Student: The target is a toxin from Sulfolobales: MVCEKWELKFMFRKRINDLEELSEFLASEFPHEEVVMLIFDKLYLLREDPKKYAREKLKNQTDKDGRPLFSIEVTGDIRIIYSFDSKGCTVFIWRIGKHKKAYRF

The starting design is a nanobody: EVQLVESGGGVVQPGGSLRLSCAASGFSIGNYFMSWVRQAPGKGPEWVSYISDDGVLIRYADSVKGRFTISRDNSKNTLYLQMNSLRPEDTALYYCAKPGLLELLKLRGLSSQGTLVTVSS

How does it sit?

Tutor: Every structure and binding outcome here is computed, not measured. With each chain numbered sequentially, binder Phe33 rests on target Phe40 and Tyr44, while binder Trp47, Tyr50 and Leu102 surround target Met37. Salt bridges flank this helical patch, joining binder Asp53, Arg59, Lys98, Glu103 and Lys106 to target Arg47, Glu33, Glu48, Lys42 and Glu34, respectively.

Student: The first step is R59Y+P99R. Arg59 bonds with target Ser23 and Glu33, and Pro99 lies against target Asp41, Tyr44 and Leu45. Gain, loss or neutral?

Tutor: A large predicted loss, with no reliable pose. Tyrosine cannot keep the salt bridge, and arginine may crowd proline's compact site. The start remains the incumbent, the best design so far, on which each step builds.

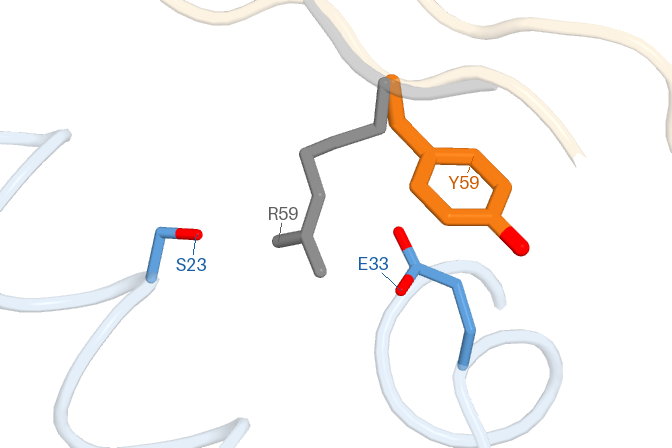
R59Y overlaid on the earlier pose near target Ser23 and Glu33, with the old side chain gray, the new orange and target residues blue. These views use one predicted model apiece and draw its polar contacts as dashes; only those that persist from model to model count as bonds in the text.

Student: In G30S+D53E+L107R, only Asp53 has steady partners, target Tyr44 and Arg47. What's the effect on binding?

Tutor: Negative, as modelled. Glu53 keeps both partners, but binder Pro99 slips off target Asp41 and Leu45. The longer acid may shift the fit, though its effect isn't isolated.

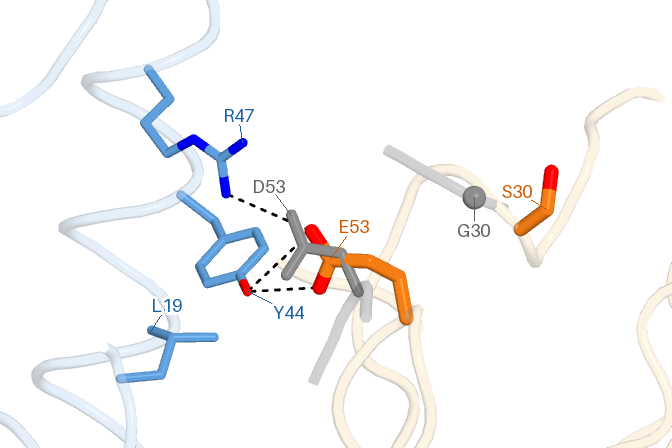
D53E and G30S, with target Leu19, Tyr44 and Arg47.

Student: Y32S+S52R+D53Q changes that aspartate too, plus Tyr32, which grazes target Tyr44 and Glu48, and Ser52, which grazes target Leu19. Can I order it without worrying about binding?

Tutor: No, predicted binding drops sharply, and the placement is uncertain. Neutral glutamine gives up the charge pairing with target Arg47, and arginine may fit poorly beside a leucine.

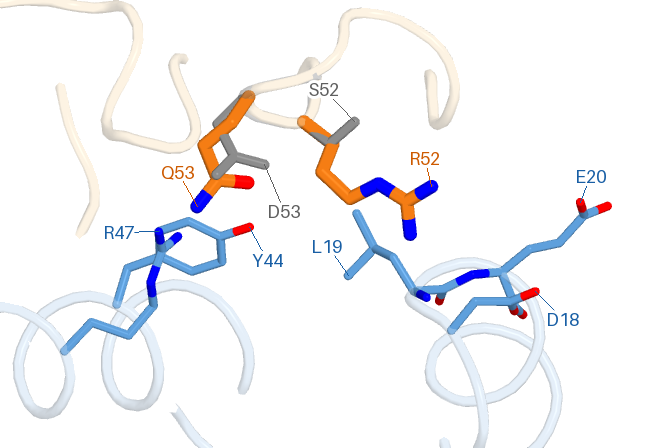
D53Q and S52R overlaid on the earlier pose, with target Asp18, Leu19, Glu20, Tyr44 and Arg47.

Student: Would K98N+P99W+L102S disrupt binding? Besides the packed proline, it replaces Lys98, paired with target Glu48, and Leu102, on target Met37.

Tutor: Yes, disruption is predicted. Without a trustworthy pose, I can only infer that losing a charge, enlarging the proline or shrinking a hydrophobic contact hurts.

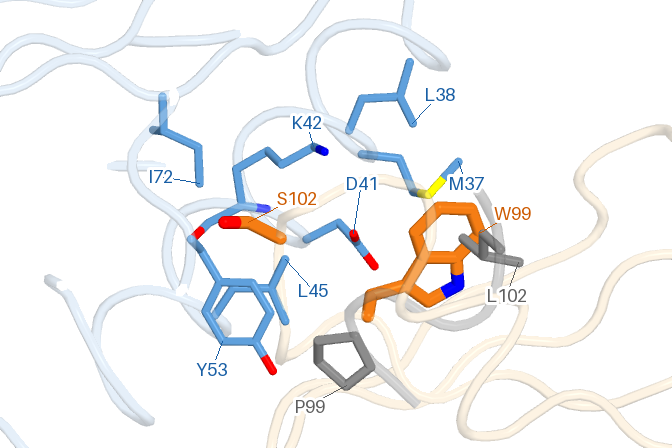
P99W and L102S overlaid on the earlier pose, with target residues including Met37, Asp41 and Leu45.

Student: How would you label F33Y+Y50I? Phe33 lies on target Phe40 and Tyr44, and Tyr50 on target Met37.

Tutor: A computed loss, with the new contacts unresolved. A hydroxyl at 33 may be costly to bury among aromatic rings, or branched isoleucine may meet the methionine poorly.

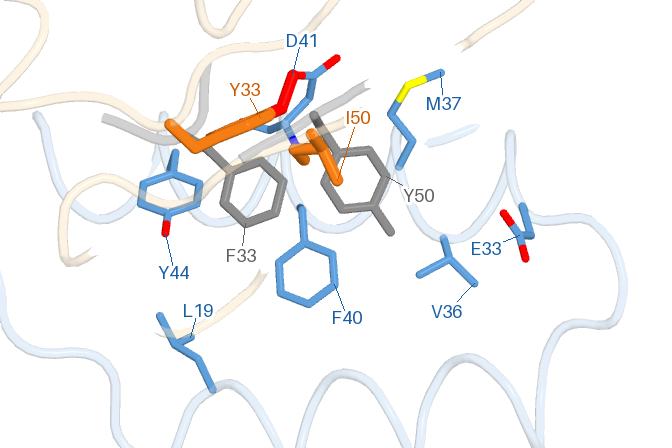
F33Y and Y50I, with target residues including Met37, Phe40 and Tyr44.

Student: What's the effect of Y32F+L57G? Tyr32 makes only glancing contact, while Leu57 leans on target Ser23 and Phe40.

Tutor: Negative, by prediction, and no clear pose emerges. Glycine has no side chain to cover the target's phenylalanine, although the missing hydroxyl at 32 could also matter.

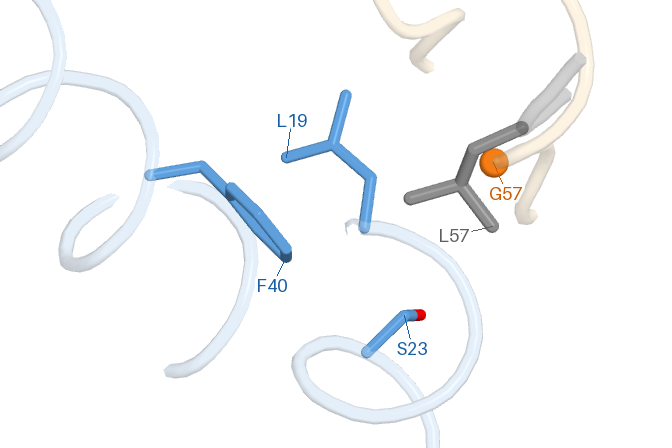
L57G, with target Leu19, Ser23 and Phe40.

Student: Is D53E+L101P+G109N safe to order? Asp53 holds target Tyr44 and Arg47, while the others have no steady partner.

Tutor: No, binding is expected to fall steeply, with no dependable pose. Both variants carrying Glu53 fare worse, but proline could also distort the binder loop running from Lys98 to Lys106.

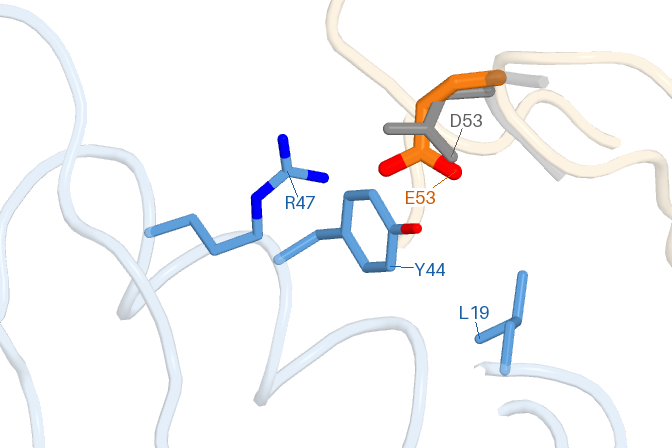
D53E overlaid on the earlier pose, with target Leu19, Tyr44 and Arg47.

Student: Would F33D+L57I disrupt binding? Both old residues help cover target Phe40.

Tutor: Yes, severely in the prediction, which settles on no placement. Aspartate puts a charge against an aromatic patch, probably a greater cost than reshaping leucine into isoleucine.

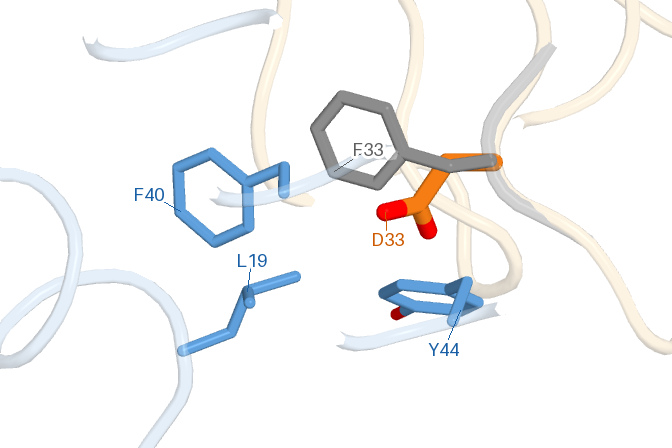
F33D overlaid on the earlier pose, with target Leu19, Phe40 and Tyr44.

Student: Take N31W+Y50Q+L102Y. Asn31 brushes target Lys5, Tyr44 and Arg47, while Tyr50 and Leu102 rest on target Met37. Gain, loss or neutral?

Tutor: A predicted gain, making this the incumbent. Trp31 lies against target Glu4 and Lys5, and its backbone hydrogen-bonds to target Arg47. Gln50 still touches target Met37 and hydrogen-bonds to its backbone and to target Asp41. Tyr102 covers target Glu34, Met37 and Leu38, hydrogen-bonding to the glutamate.

Elsewhere, binder Tyr32 gains a hydrogen bond to target Glu48, and binder Phe33 reaches target Leu19. Binder Arg59, Pro99 and Gly100 lose their holds on target Ser23, Tyr44 and Asp41, respectively. Combining packing with hydrogen bonding plausibly suits this helix of mixed acidic and hydrophobic residues, but no single replacement can take the credit.

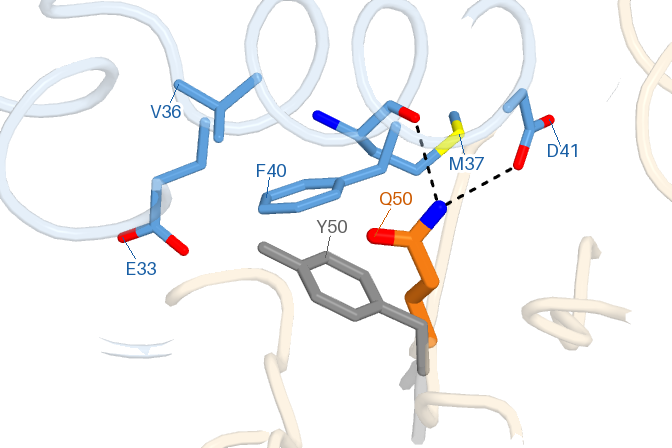
Y50Q, with target Glu33, Val36, Met37, Phe40 and Asp41.

Student: What does S52I+Y102M do to binding? Ser52 skims target Leu19, and Tyr102 spans target Glu34, Met37 and Leu38.

Tutor: The computed effect is strongly negative, leaving the pose in doubt. Methionine lacks tyrosine's ring and hydroxyl, and isoleucine may be too bulky at 52.

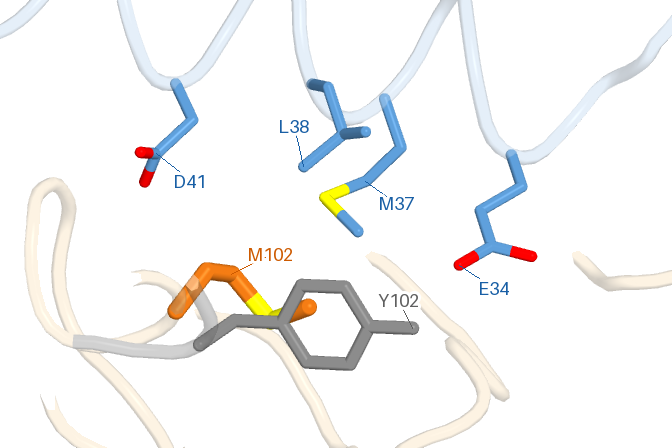
Y102M, with target Glu34, Met37, Leu38 and Asp41.

Student: Can I order S35R+K98I without losing binding? Ser35 lightly touches target Met37 and Asp41, and Lys98 pairs with target Glu48.

Tutor: No, a large drop is predicted, with no credible pose. Isoleucine cannot form the salt bridge, and arginine may lack room despite the nearby acid.

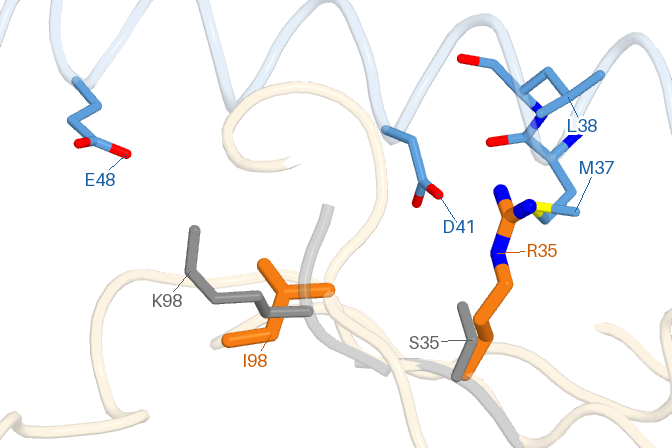
S35R and K98I overlaid on the earlier pose, with target Met37, Leu38, Asp41 and Glu48.

Student: Would F33Y+E103Y disrupt binding? Phe33 now sits on target Leu19, Phe40 and Tyr44, and Glu103 pairs with target Lys42.

Tutor: Yes, modelled binding suffers badly, and the contacts are uncertain. Tyr33 again appears in a losing variant, suggesting an unwelcome hydroxyl, but removing the acid could matter as much.

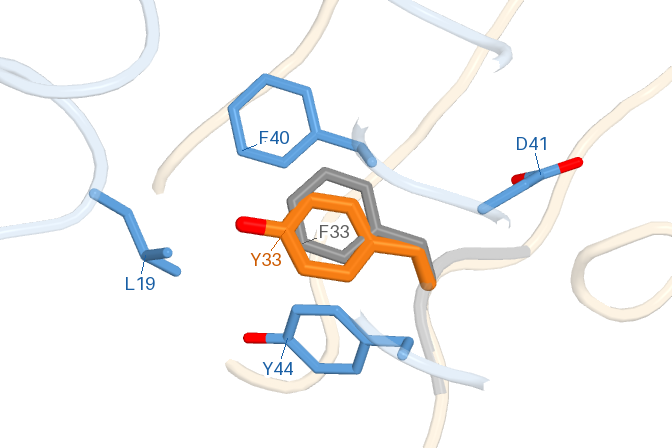
F33Y overlaid on the earlier pose, with target Leu19, Phe40, Asp41 and Tyr44.

Student: Which label fits Q50T+Y102W? Gln50 hydrogen-bonds to target Met37 and Asp41, and Tyr102 to target Glu34.

Tutor: A heavy predicted loss, without a firm pose. Threonine is probably too short for glutamine's bonds, and tryptophan adds bulk while dropping the hydroxyl.

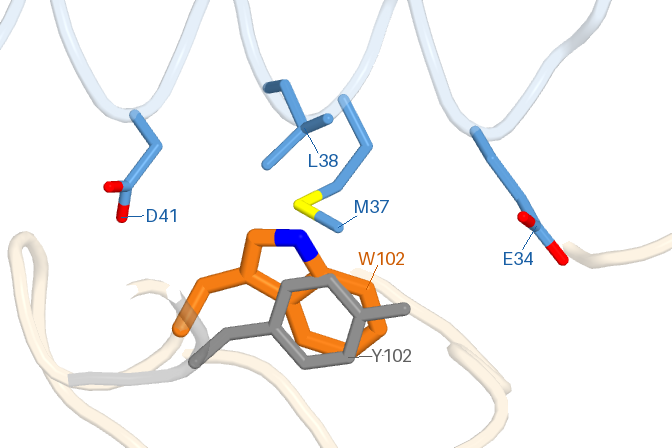
Y102W, with target Glu34, Met37, Leu38 and Asp41.

Student: And the effect of G100R+Y102N? It replaces the same tyrosine, along with Gly100, which just reaches target Asp41 and Leu45.

Tutor: Very negative, as computed, and the placement is unclear. Arginine may not fit where glycine approaches the helix, and asparagine likely covers less of it than a ring does.

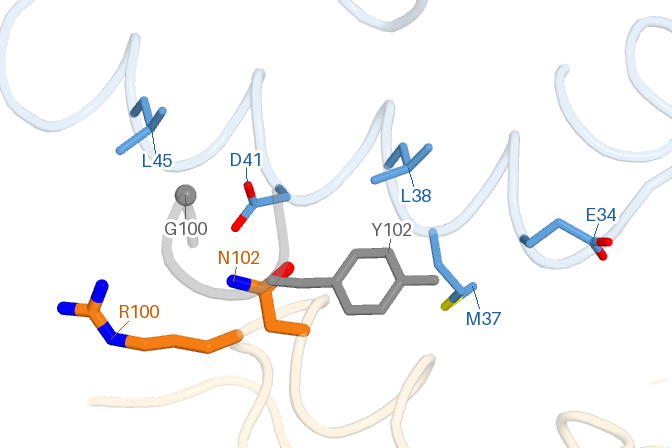
Y102N and G100R, with target Glu34, Met37, Leu38, Asp41 and Leu45.

Student: Could I safely order Y32L+D53F? Tyr32 bonds with target Glu48, and Asp53 with target Tyr44 and Arg47.

Tutor: No, expected binding falls a long way. There is no reliable pose to inspect, but neither hydrophobic side chain can supply those polar bonds, which may explain it.

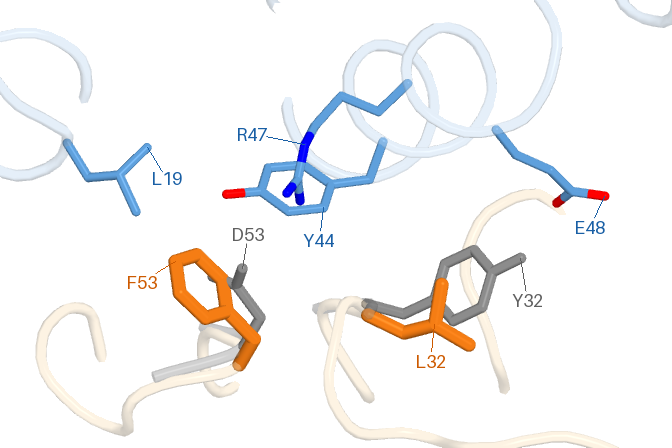
D53F and Y32L overlaid on the earlier pose, with target Leu19, Tyr44, Arg47 and Glu48.

Student: Would S28T+L107K disrupt binding? Neither old residue steadily touches the target.

Tutor: No, it enhances predicted binding and becomes the incumbent. Neither new residue finds a steady partner either. Binder Arg59 regains its hydrogen bond to target Ser23 while losing one to the backbone of target Glu33, and binder Asp62 no longer sits near that glutamate's like charge. Reduced repulsion might help, but any link to the replacements is indirect.

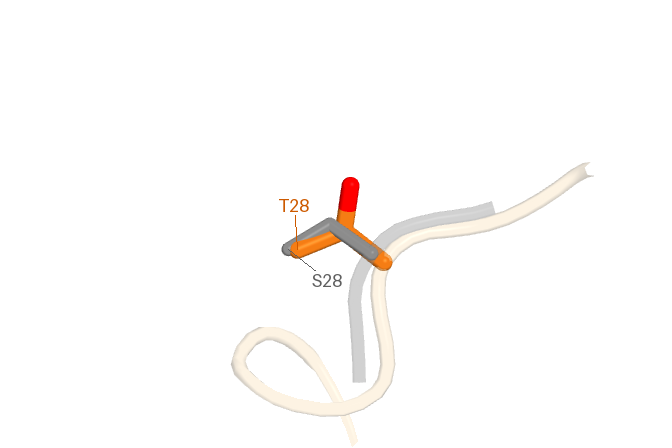
S28T, with no target residue close enough to draw.

Student: L101Q+G109R also changes positions without steady target contact. Gain, loss or neutral?

Tutor: A modelled gain, so this becomes the incumbent. Gln101 and Arg109 make no lasting contact with the target, and the contacts don't explain the improvement.

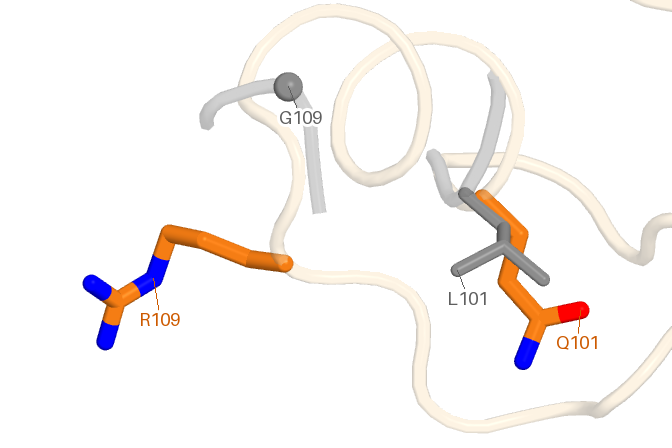
L101Q and G109R, with no target residue close enough to draw.

Student: Which design is best overall?

Tutor: The one carrying S28T+N31W+Y50Q+L101Q+L102Y+L107K+G109R, predicted to be far better than the start and with a confidently modelled interface: EVQLVESGGGVVQPGGSLRLSCAASGFTIGWYFMSWVRQAPGKGPEWVSQISDDGVLIRYADSVKGRFTISRDNSKNTLYLQMNSLRPEDTALYYCAKPGQYELLKKRRLSSQGTLVTVSS

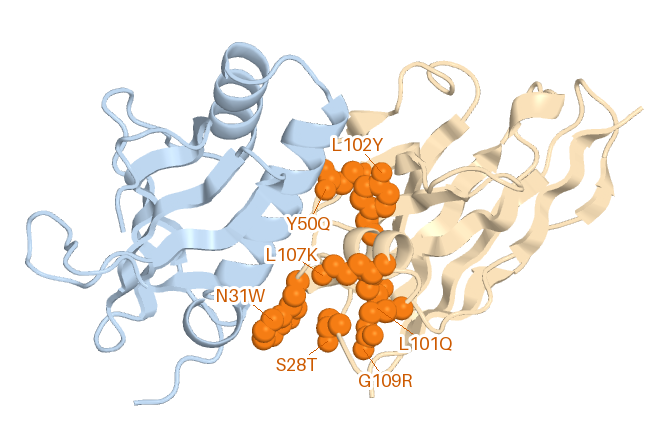
The final complex, with the target pale blue, the binder pale orange and side chains that differ from the start as orange spheres.

Student: So what does this target want from a binder?

Tutor: The predictions favor hydrophobic cover at the center: binder Phe33 on target Leu19, Phe40 and Tyr44, with binder Leu57 on target Phe40, binder Trp47 on target Met37 and compact Pro99 against target Asp41 and Leu45. Along the target helix from Glu34 to Asp41, they favor side chains that both pack and hydrogen-bond, as binder Gln50 and Tyr102 do. Binder Trp31 adds a broad ring against target Lys5, and binder Tyr32 bonds to target Glu48.

Around that center, the favored designs keep complementary charges: acids at binder 53 and 103 for target Arg47 and Lys42, and bases at binder 59, 98 and 106 for target Glu33, Glu48 and Glu34. Polar or basic residues at binder 101, 107 and 109 accompany gains without steady contact.

Because the replacements come in groups, the warnings are inferences. The predictions argue against removing those salt bridges, adding polarity at binder 33, stripping the side chain from 57, exchanging Tyr102 once it is in place, or forcing bulk into the small positions 35, 52, 99 and 100.